# A Two-Helix Minibinder for an RNA Polymerase Sigma Subunit

The target is RNA polymerase subunit sigma from Prevotellaceae, possibly one domain of it.

Target sequence: MKDLGNLSHPSAKVKERYLMKIGREPLLSHDEEHELARKIRKGGSEGERAKEKLIRANLRFVVSVAKRYQHRGLALTDLIDEGNIGLIKAVERFDETRGFKFIQYAIWWIRQSILQAIAEQKHITRISLDKIGSLK

Starting binder, 67 residues: NKEEIEKKLKKKLEEFRKLSDKYNPLMNKMNPEDNDEEIKIELKEMKKELEILDDEILELIEERRKQ

Structure prediction before any mutation:
């Protein structure tokens, strides 16, 4: 039934809402990035909140990086998901004491994750297995 | 030949991973105010090589898709 699969293509509307939401996240100053990175290194509940904030502030950057890799076997949403995995790795490893902007460090983690996923098509398989398990 | 392309692709991905694992810590050694000219040149060369590897990996992916 084409009508069941054609109800305004819900995945397209979810992608549009995601892009609008992350486009409204405030950009961080250099000092704000450093403060968050310092809290992340300390750990605890404050570290986890700082990690989430640093991730959210850079989701827009992941989208911009992912666009370079379009039309090569993975959908843009899958590329973004894989880029976000790379972003999380970068957030966990960033050394704020060296004076670089976070995105100068993170870009290589993001690109590495995306390239690996395209080459292995690993993201589609791994994500599908996880999503099958959550039927609710 | 799809198997040969997959072997090349795995090799290039490993090269990319190893170079970025070397690039990222070296970047952490740089102090913006104490710019060591030798380290700056090394980072620039590594960045160029990473860009070349990225392009080569994407070309291999495209070749695989044509197989």
């Amino acid at each position: 039934m084409k009508d069941l699969g054609n109800l305004s293509h819900p995945s397209a509307k979810v992608k549009e809402r995601y892009l609008m939401k992350i486009g409204r996240e405030p950009l961080l100053s250099h000092d704000e990035e450093h403060e968050l990175a310092r809290k992340i290194r300390k750990g605890g509940s404050e570290g986890e909140r700082a990690k989430e904030k640093l991730i959210r502030a850079n989701l827009r950057f992941v989208v911009s990086v992912a666009k370079r890799y379009q039309h090569r076997g993975l959908a843009l949403t899958d590329l973004i998901d894989e880029g976000n995995i790379g972003l999380i790795k970068a957030v966990e490893r960033f050394d704020e004491t060296r004076g670089f902007k976070f995105i100068q460090y993170a870009i290589w983690w993001i690109r590495q994750s995306i390239l690996q996923a395209i080459a292995e098509q690993k993201h589609i398989t791994r994500i599908s297995l996880d999503k099958i398990g959550s039927l609710k | 030949n799809k198997e040969e392309i997959e072997k090349k692709l795995k090799k290039k991905l490993e090269e990319f991973r190893k170079l970025s694992d070397k690039y990222n810590p070296l970047m952490n050694k740089m102090n913006p105010e104490d710019n060591d000219e030798e380290i700056k040149i090394e980072l620039k060369e590594m960045k160029k090589e990473l860009e070349i590897l990225d392009d080569e990996i994407l070309e291999l992916i495209e070749e695989r898709r044509k197989q």

Structures and binding effects alike are computed here, not measured, so experiments could turn out differently.

## Step 1: F16->E, Y23->V, M27->T, D54->F

The first baseline is the starting design. With these four mutations together, predicted affinity decreases. Three of them sit on the binder's first helix. There F16 lies against the target's W108, Q112 and L115, but E16 keeps only Q112. Y23 covers W108, while V23 holds no lasting contact. M27 rests on F100 and Q104, and T27 only grazes D95 and R98. On the second helix, D54 forms salt bridges with R68 and R111 and a hydrogen bond with Y69; F54 lies on W108, R111 and L115 instead. A likely reason is charge placed where the target is greasy, and grease where it is charged. The baseline stays.

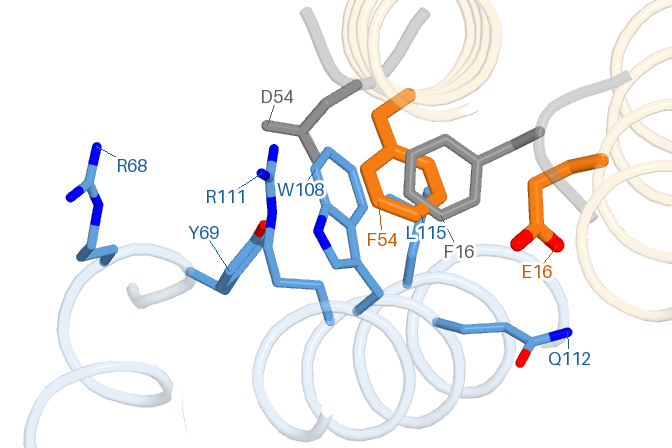
Close-up of F16->E and D54->F, with old side chains gray, new ones orange, and target residues including R68, W108, R111 and L115 blue. Throughout, dashed lines are the polar contacts of just the one model drawn; the discussion ignores those that don't recur across predictions.

## Step 2: L9->F, N24->D, D54->E, D55->E

Predicted affinity decreases sharply for this set. In the baseline, L9 touches the target's A119 and N24 touches Y105, both from the first helix. On the second, D54 pairs with R68 and R111 and D55 pairs with R68. The model cannot place the mutated binder reliably, so no new contacts can be read. Both glutamates keep the negative charge, so loss of charge is not the explanation, and the cause stays open. The baseline is unchanged.

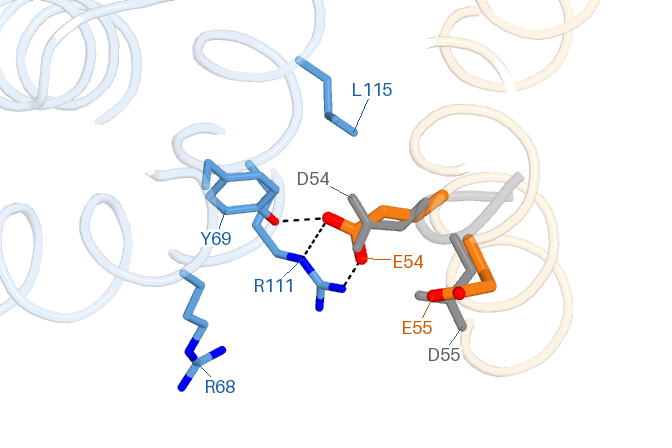
Close-up of D54->E and D55->E beside the target's R68, Y69, R111 and L115.

## Step 3: M27->L, D54->E

This smaller pair also includes D54->E, and predicted affinity decreases. L27 still rests on the target's F100, trading Q104 for Y105. E54 keeps Y69, L115 and the salt bridge with R111, but loses the one with R68. Nearby, the binder's E51 and D55 lose their salt bridges with R111 and R68, while I61 gains A119. The longer acid may disturb a shared network of charges, though the two mutations are not separated. The baseline stays.

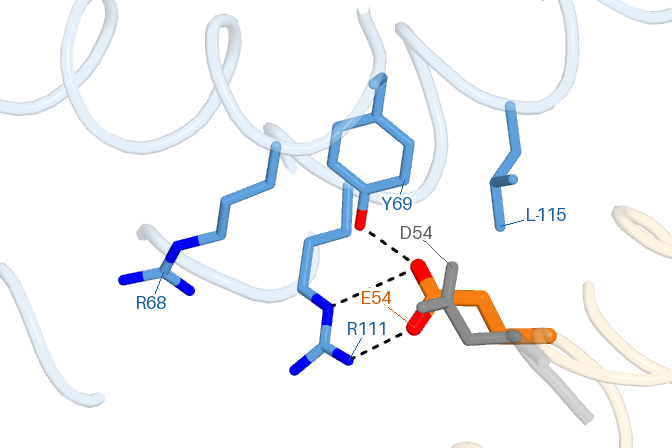
Close-up of D54->E with the target's R68, Y69, R111 and L115.

## Step 4: R64->Q, R65->D

Both mutations fall near the end of the second helix, and predicted affinity decreases sharply. R64's side chain hydrogen-bonds to the target's backbone at I118 and A119; Q64 merely brushes K122 and R126. R65's side chain bonds to the backbone of H71 and lies on R72, whereas D65 forms a salt bridge with K122. That new charge pair evidently does not make up for what is lost, perhaps because glutamine is too short to replace R64's reach. The baseline stays.

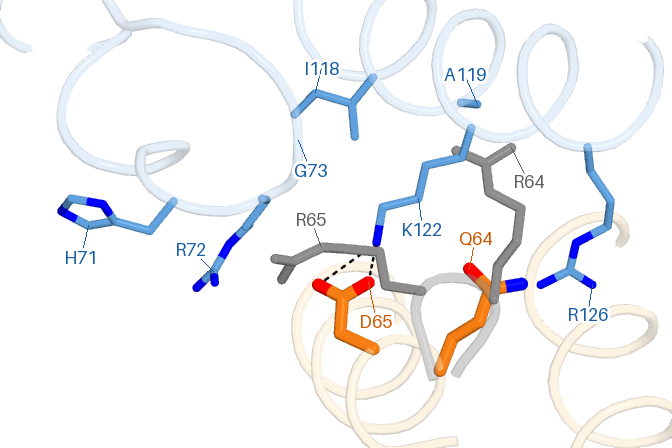
Close-up of R64->Q and R65->D, with the target's H71, R72, I118, A119 and K122 among the residues drawn.

## Step 5: L13->Q, R64->I

One mutation lies on each helix, and predicted affinity again decreases sharply. L13 nestles against the target's L115 and A119. Q13 keeps A119 and hydrogen-bonds to the backbone of L115, but no longer covers that leucine's side chain. R64 gives up its backbone hydrogen bonds, since I64 only skims K122. The binder's L9 also loses A119. Isoleucine has no polar group with which to replace the arginine's bonds, a probable part of the loss. The baseline stays.

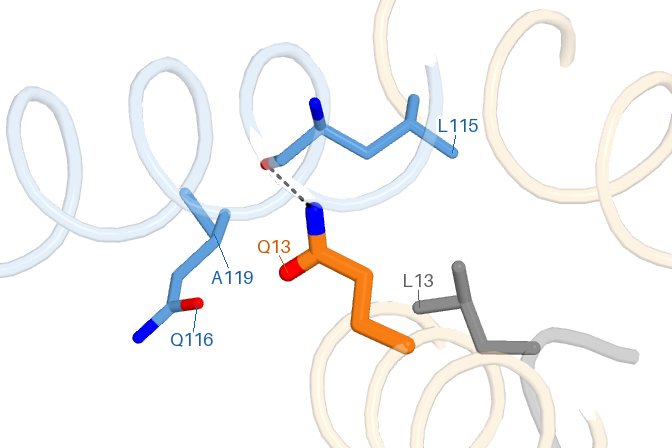
Close-up of L13->Q beside the target's L115, Q116 and A119.

## Step 6: L9->E, L58->W, I61->L, R65->Y

With this set, predicted affinity decreases by a large margin. The baseline's L58, on the second helix, fits among the target's Y69, R72 and L115, and I61 touches I118 a turn later. L9 meets A119, and R65 bonds to the backbone of H71. No trustworthy arrangement emerges for the mutated binder. Tryptophan is much bulkier than leucine and may not fit at 58, but the other three mutations could contribute. The baseline stays.

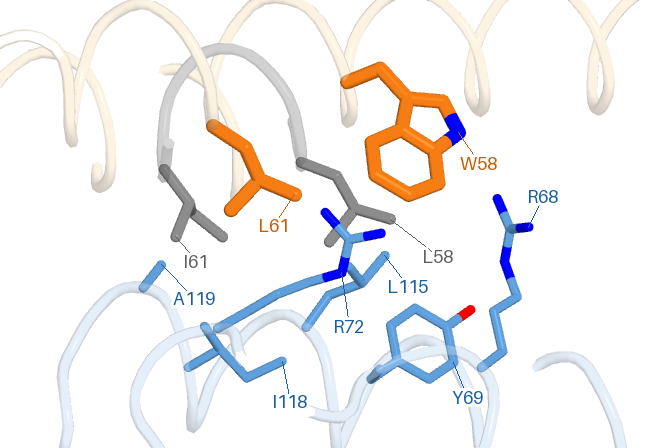
L58->W and I61->L laid onto the earlier design's pose, near the target's Y69, R72, L115 and I118.

## Step 7: M27->I, D54->Y, L58->Q, R64->Y

Predicted affinity decreases sharply here too. Three of the four mutations are on the second helix. They replace D54, with its salt bridges to the target's R68 and R111; L58, seated on Y69, R72 and L115; and R64, bonded to the backbone of I118 and A119. M27, on the first helix, covers F100 and Q104. The model settles on no dependable pose. Tyrosine at 54 removes a negative charge facing two arginines, which plausibly hurts. The baseline stays.

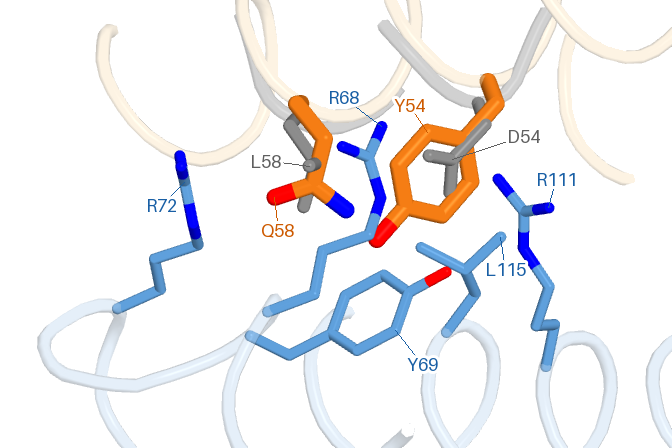
D54->Y and L58->Q laid onto the earlier design's pose, near the target's R68, Y69, R111 and L115.

## Step 8: N24->G, D55->Q

For this pair, predicted affinity is essentially unchanged. N24, on the first helix, rests on the target's Y105; G24, with no side chain, barely reaches it. D55, on the second helix, has a salt bridge with R68, and Q55 has no lasting contact at all. Two recorded contacts fade with little net effect, so neither side chain appears to carry much of the binding, unless one change offsets the other. Neither mutation is carried forward.

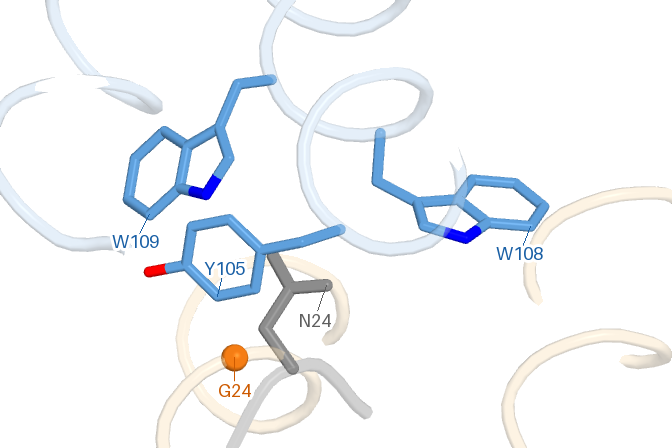
Close-up of N24->G beside the target's Y105, W108 and W109.

## Step 9: K47->E, I61->V

Both mutations are on the second helix, and predicted affinity increases. E47 lies on the target's W108 just as K47 does, with the charge reversed. V61 keeps I118 and adds R72, while the neighbouring R64 loses its packing against A119. The contacts explain the gain only partly. A negative charge may simply suit this arginine-bearing surface better than a positive one. Both mutations are carried forward, and this design becomes the baseline.

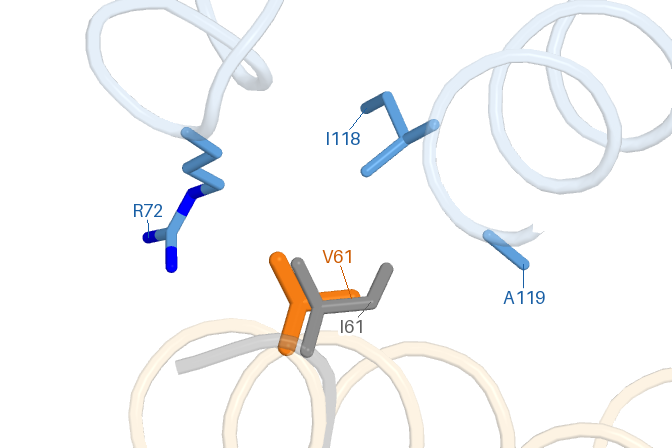
Close-up of I61->V with the target's R72, I118 and A119.

## Step 10: S20->R, M27->L, N31->G, R65->K

On the new baseline, predicted affinity increases again. S20, on the first helix, hardly meets the target's Q112; R20 lies across W108 and W109 and hydrogen-bonds to Q112. L27 covers F100, Q104 and Y105 exactly as M27 does. In the loop, N31 grazes R98 and G31 grazes G99. K65 gives up R65's hydrogen bond to the backbone of H71. The clearest new contacts are at 20, where a long, polar side chain reaches what serine cannot, though the set is not separated. All four mutations are carried forward into the next baseline.

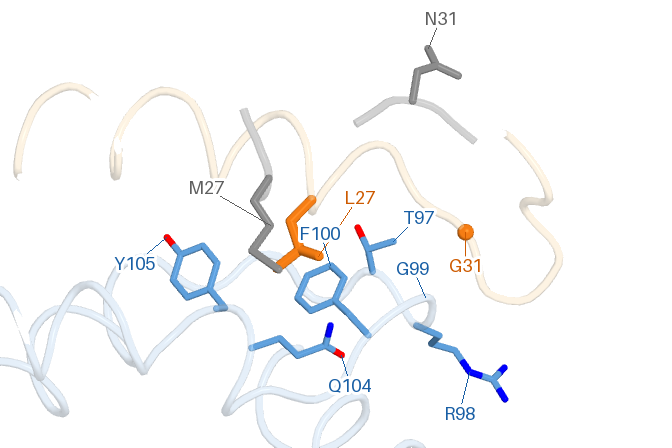
Close-up of M27->L and N31->G, with the target's R98, G99, F100, Q104 and Y105 among the residues drawn.

## Step 11: L9->K, L50->M, L58->V, R64->H

Predicted affinity decreases sharply with these four. L9 now only skims the target's A119, so little is at stake there. On the second helix, L50 covers W108, L58 fills the space by Y69, R72 and L115, and R64 bonds to the backbone of I118 and A119. The mutated binder has no reliable pose. Valine is smaller than leucine and may leave L58's site underfilled, but the set does not isolate it. The baseline stays.

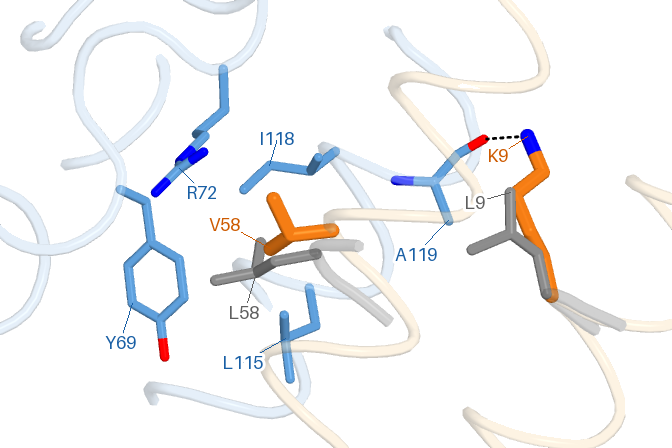
Close-up of L9->K and L58->V near the target's Y69, R72, L115, I118 and A119.

## Step 12: L9->I, L50->I, E51->Y, I57->N

This set brings a large decrease in predicted affinity. In the baseline, E51 forms salt bridges with the target's R68 and R111, L50 covers W108, and I57 rests on L115, all from the second helix. None of the replacements can be located with confidence. Tyrosine at 51 offers the two arginines no negative charge, a plausible contributor among several. The baseline stays.

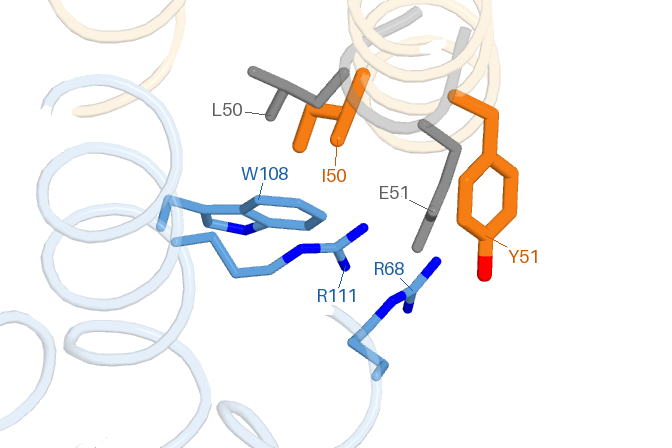
L50->I and E51->Y laid onto the earlier design's pose, near the target's R68, W108 and R111.

## Step 13: L13->W, Y23->W, N24->R, I57->N

Predicted affinity decreases sharply once more. L13 lies on the target's L115 and Q116, Y23 on W108, N24 on Y105, and I57 on L115 from the opposite helix. The model finds no convincing pose for the replacements. Asparagine at 57 puts a polar group against a leucine, which may weaken the packing there, but the two new tryptophans and the arginine are equally under suspicion. The baseline stays.

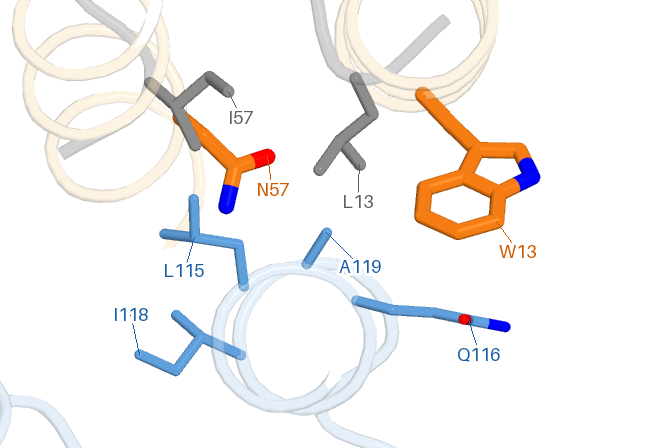
Close-up of L13->W and I57->N with the target's L115, Q116, I118 and A119.

## Step 14: F16->Y, R20->Y, L27->W, M30->Q

Predicted affinity decreases sharply, although many contacts survive. Y20 still covers the target's W108 and W109 and gains hydrogen bonds to W109, while giving up the one to Q112. W27 keeps F100, Q104 and Y105, and Q30, in the loop, settles on F100. But Y16 loses W108, and the binder's L13 and N28 lose L115 and F100. The hydroxyl that tyrosine adds at 16 may sit poorly in a largely greasy spot. The baseline stays.

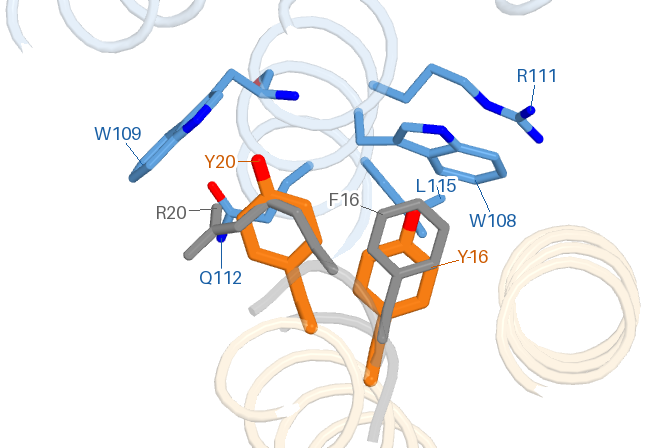
Close-up of F16->Y and R20->Y with the target's W108, W109, Q112 and L115 among the residues drawn.

## Step 15: Y23->R, K65->Y

With one mutation on each helix, predicted affinity decreases. R23 stays on the target's W108 and adds a hydrogen bond from its side chain to the backbone of Q104. Y65 finds no stable partner, where K65 has only a slight touch on H71. Elsewhere the binder's R64 gains Q121, but L27 loses Q104 and N28 loses F100. Those losses may outweigh the new bond; the contacts do not settle it. The baseline stays.

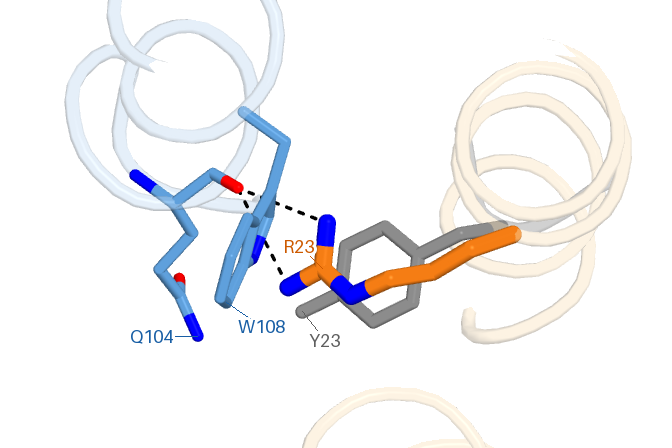
Close-up of Y23->R beside the target's Q104 and W108.

## Step 16: E51->Q, D54->E

These neighbouring mutations on the second helix are followed by a decrease in predicted affinity. E51 holds salt bridges with the target's R68 and R111; Q51 keeps only a hydrogen bond to R111. E54 retains all of D54's listed contacts: Y69, L115 and the salt bridge with R111. The lost charge at 51 is therefore the more visible cause, though a share from 54 cannot be excluded. The baseline stays.

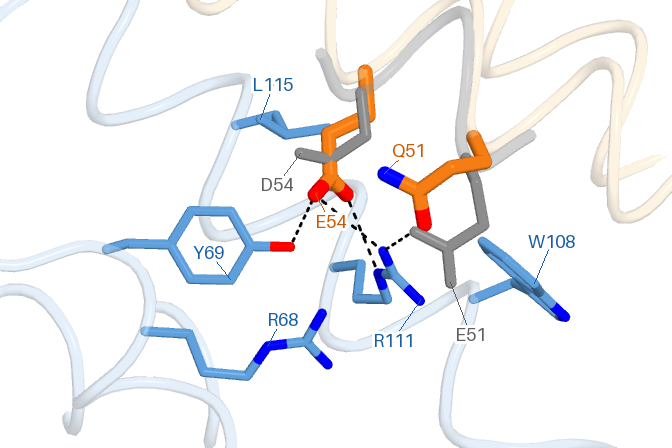
Close-up of E51->Q and D54->E with the target's R68, Y69, R111 and L115 among the residues drawn.

## Step 17: F16->Q, R20->D, N24->M, N28->V

All four mutations are on the first helix, and predicted affinity decreases sharply. They replace F16 on the target's W108, Q112 and L115; R20 on W108 and W109, with its hydrogen bond to Q112; N24 on Y105; and N28 on F100. No dependable pose results. Polar glutamine in place of F16's aromatic ring is a plausible part of the cause. The baseline stays.

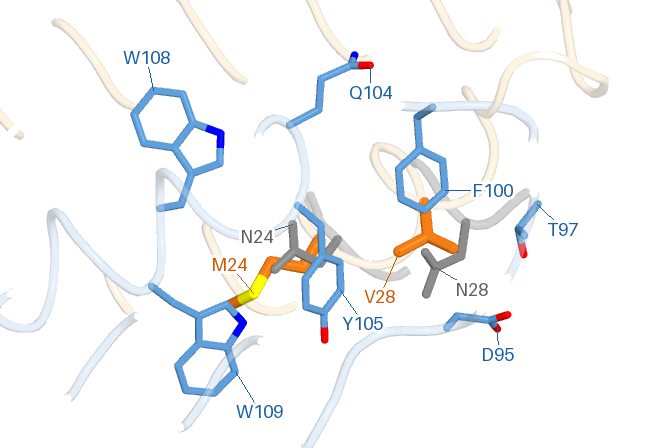
N24->M and N28->V laid onto the earlier design's pose, near the target's F100, Q104, Y105 and W108.

## The Final Design

The best design is the baseline set in step 10. It carries K47->E, I61->V, S20->R, M27->L, N31->G and R65->K, and its predicted affinity is far above that of the start.

Final binder sequence: NKEEIEKKLKKKLEEFRKLRDKYNPLLNKMGPEDNDEEIKIELKEMEKELEILDDEILELVEERKKQ

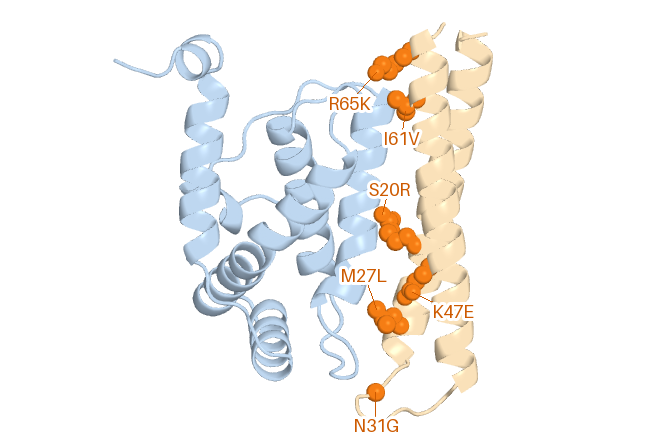
The whole final complex, target pale blue and binder pale orange, with the side chains that differ from the start as orange spheres.

## What This Target Wants from a Binder

The predictions favor a greasy core flanked by charge. On the first helix, L13 and F16 cover the target's L115 and W108; every replacement tried there, polar or bulky, belongs to a losing set. Y23 on W108 follows the same pattern. Position 27 accepts leucine or methionine over F100 and Q104. At 20, a long arginine across W108 and W109 comes with a gain.

On the second helix, L50, I57 and L58 favor staying as they are, and 61 suits a small branched residue such as valine. Acids belong at 51 and 54, facing R68 and R111. Aspartate looks preferable to glutamate at 54, though that swap never appears alone. R64 should keep its side-chain bonds to the backbone of I118 and A119, since all four replacements accompany sharp losses.

Positions 24 and 55 look more forgiving, at least toward glycine and glutamine, and 65 tolerates lysine. What the predictions advise against is polar groups in the greasy core, loss of the acids facing the arginines, and many simultaneous changes to contact residues. Most of these lessons come from combined mutations, so they are best held as leads to test one at a time.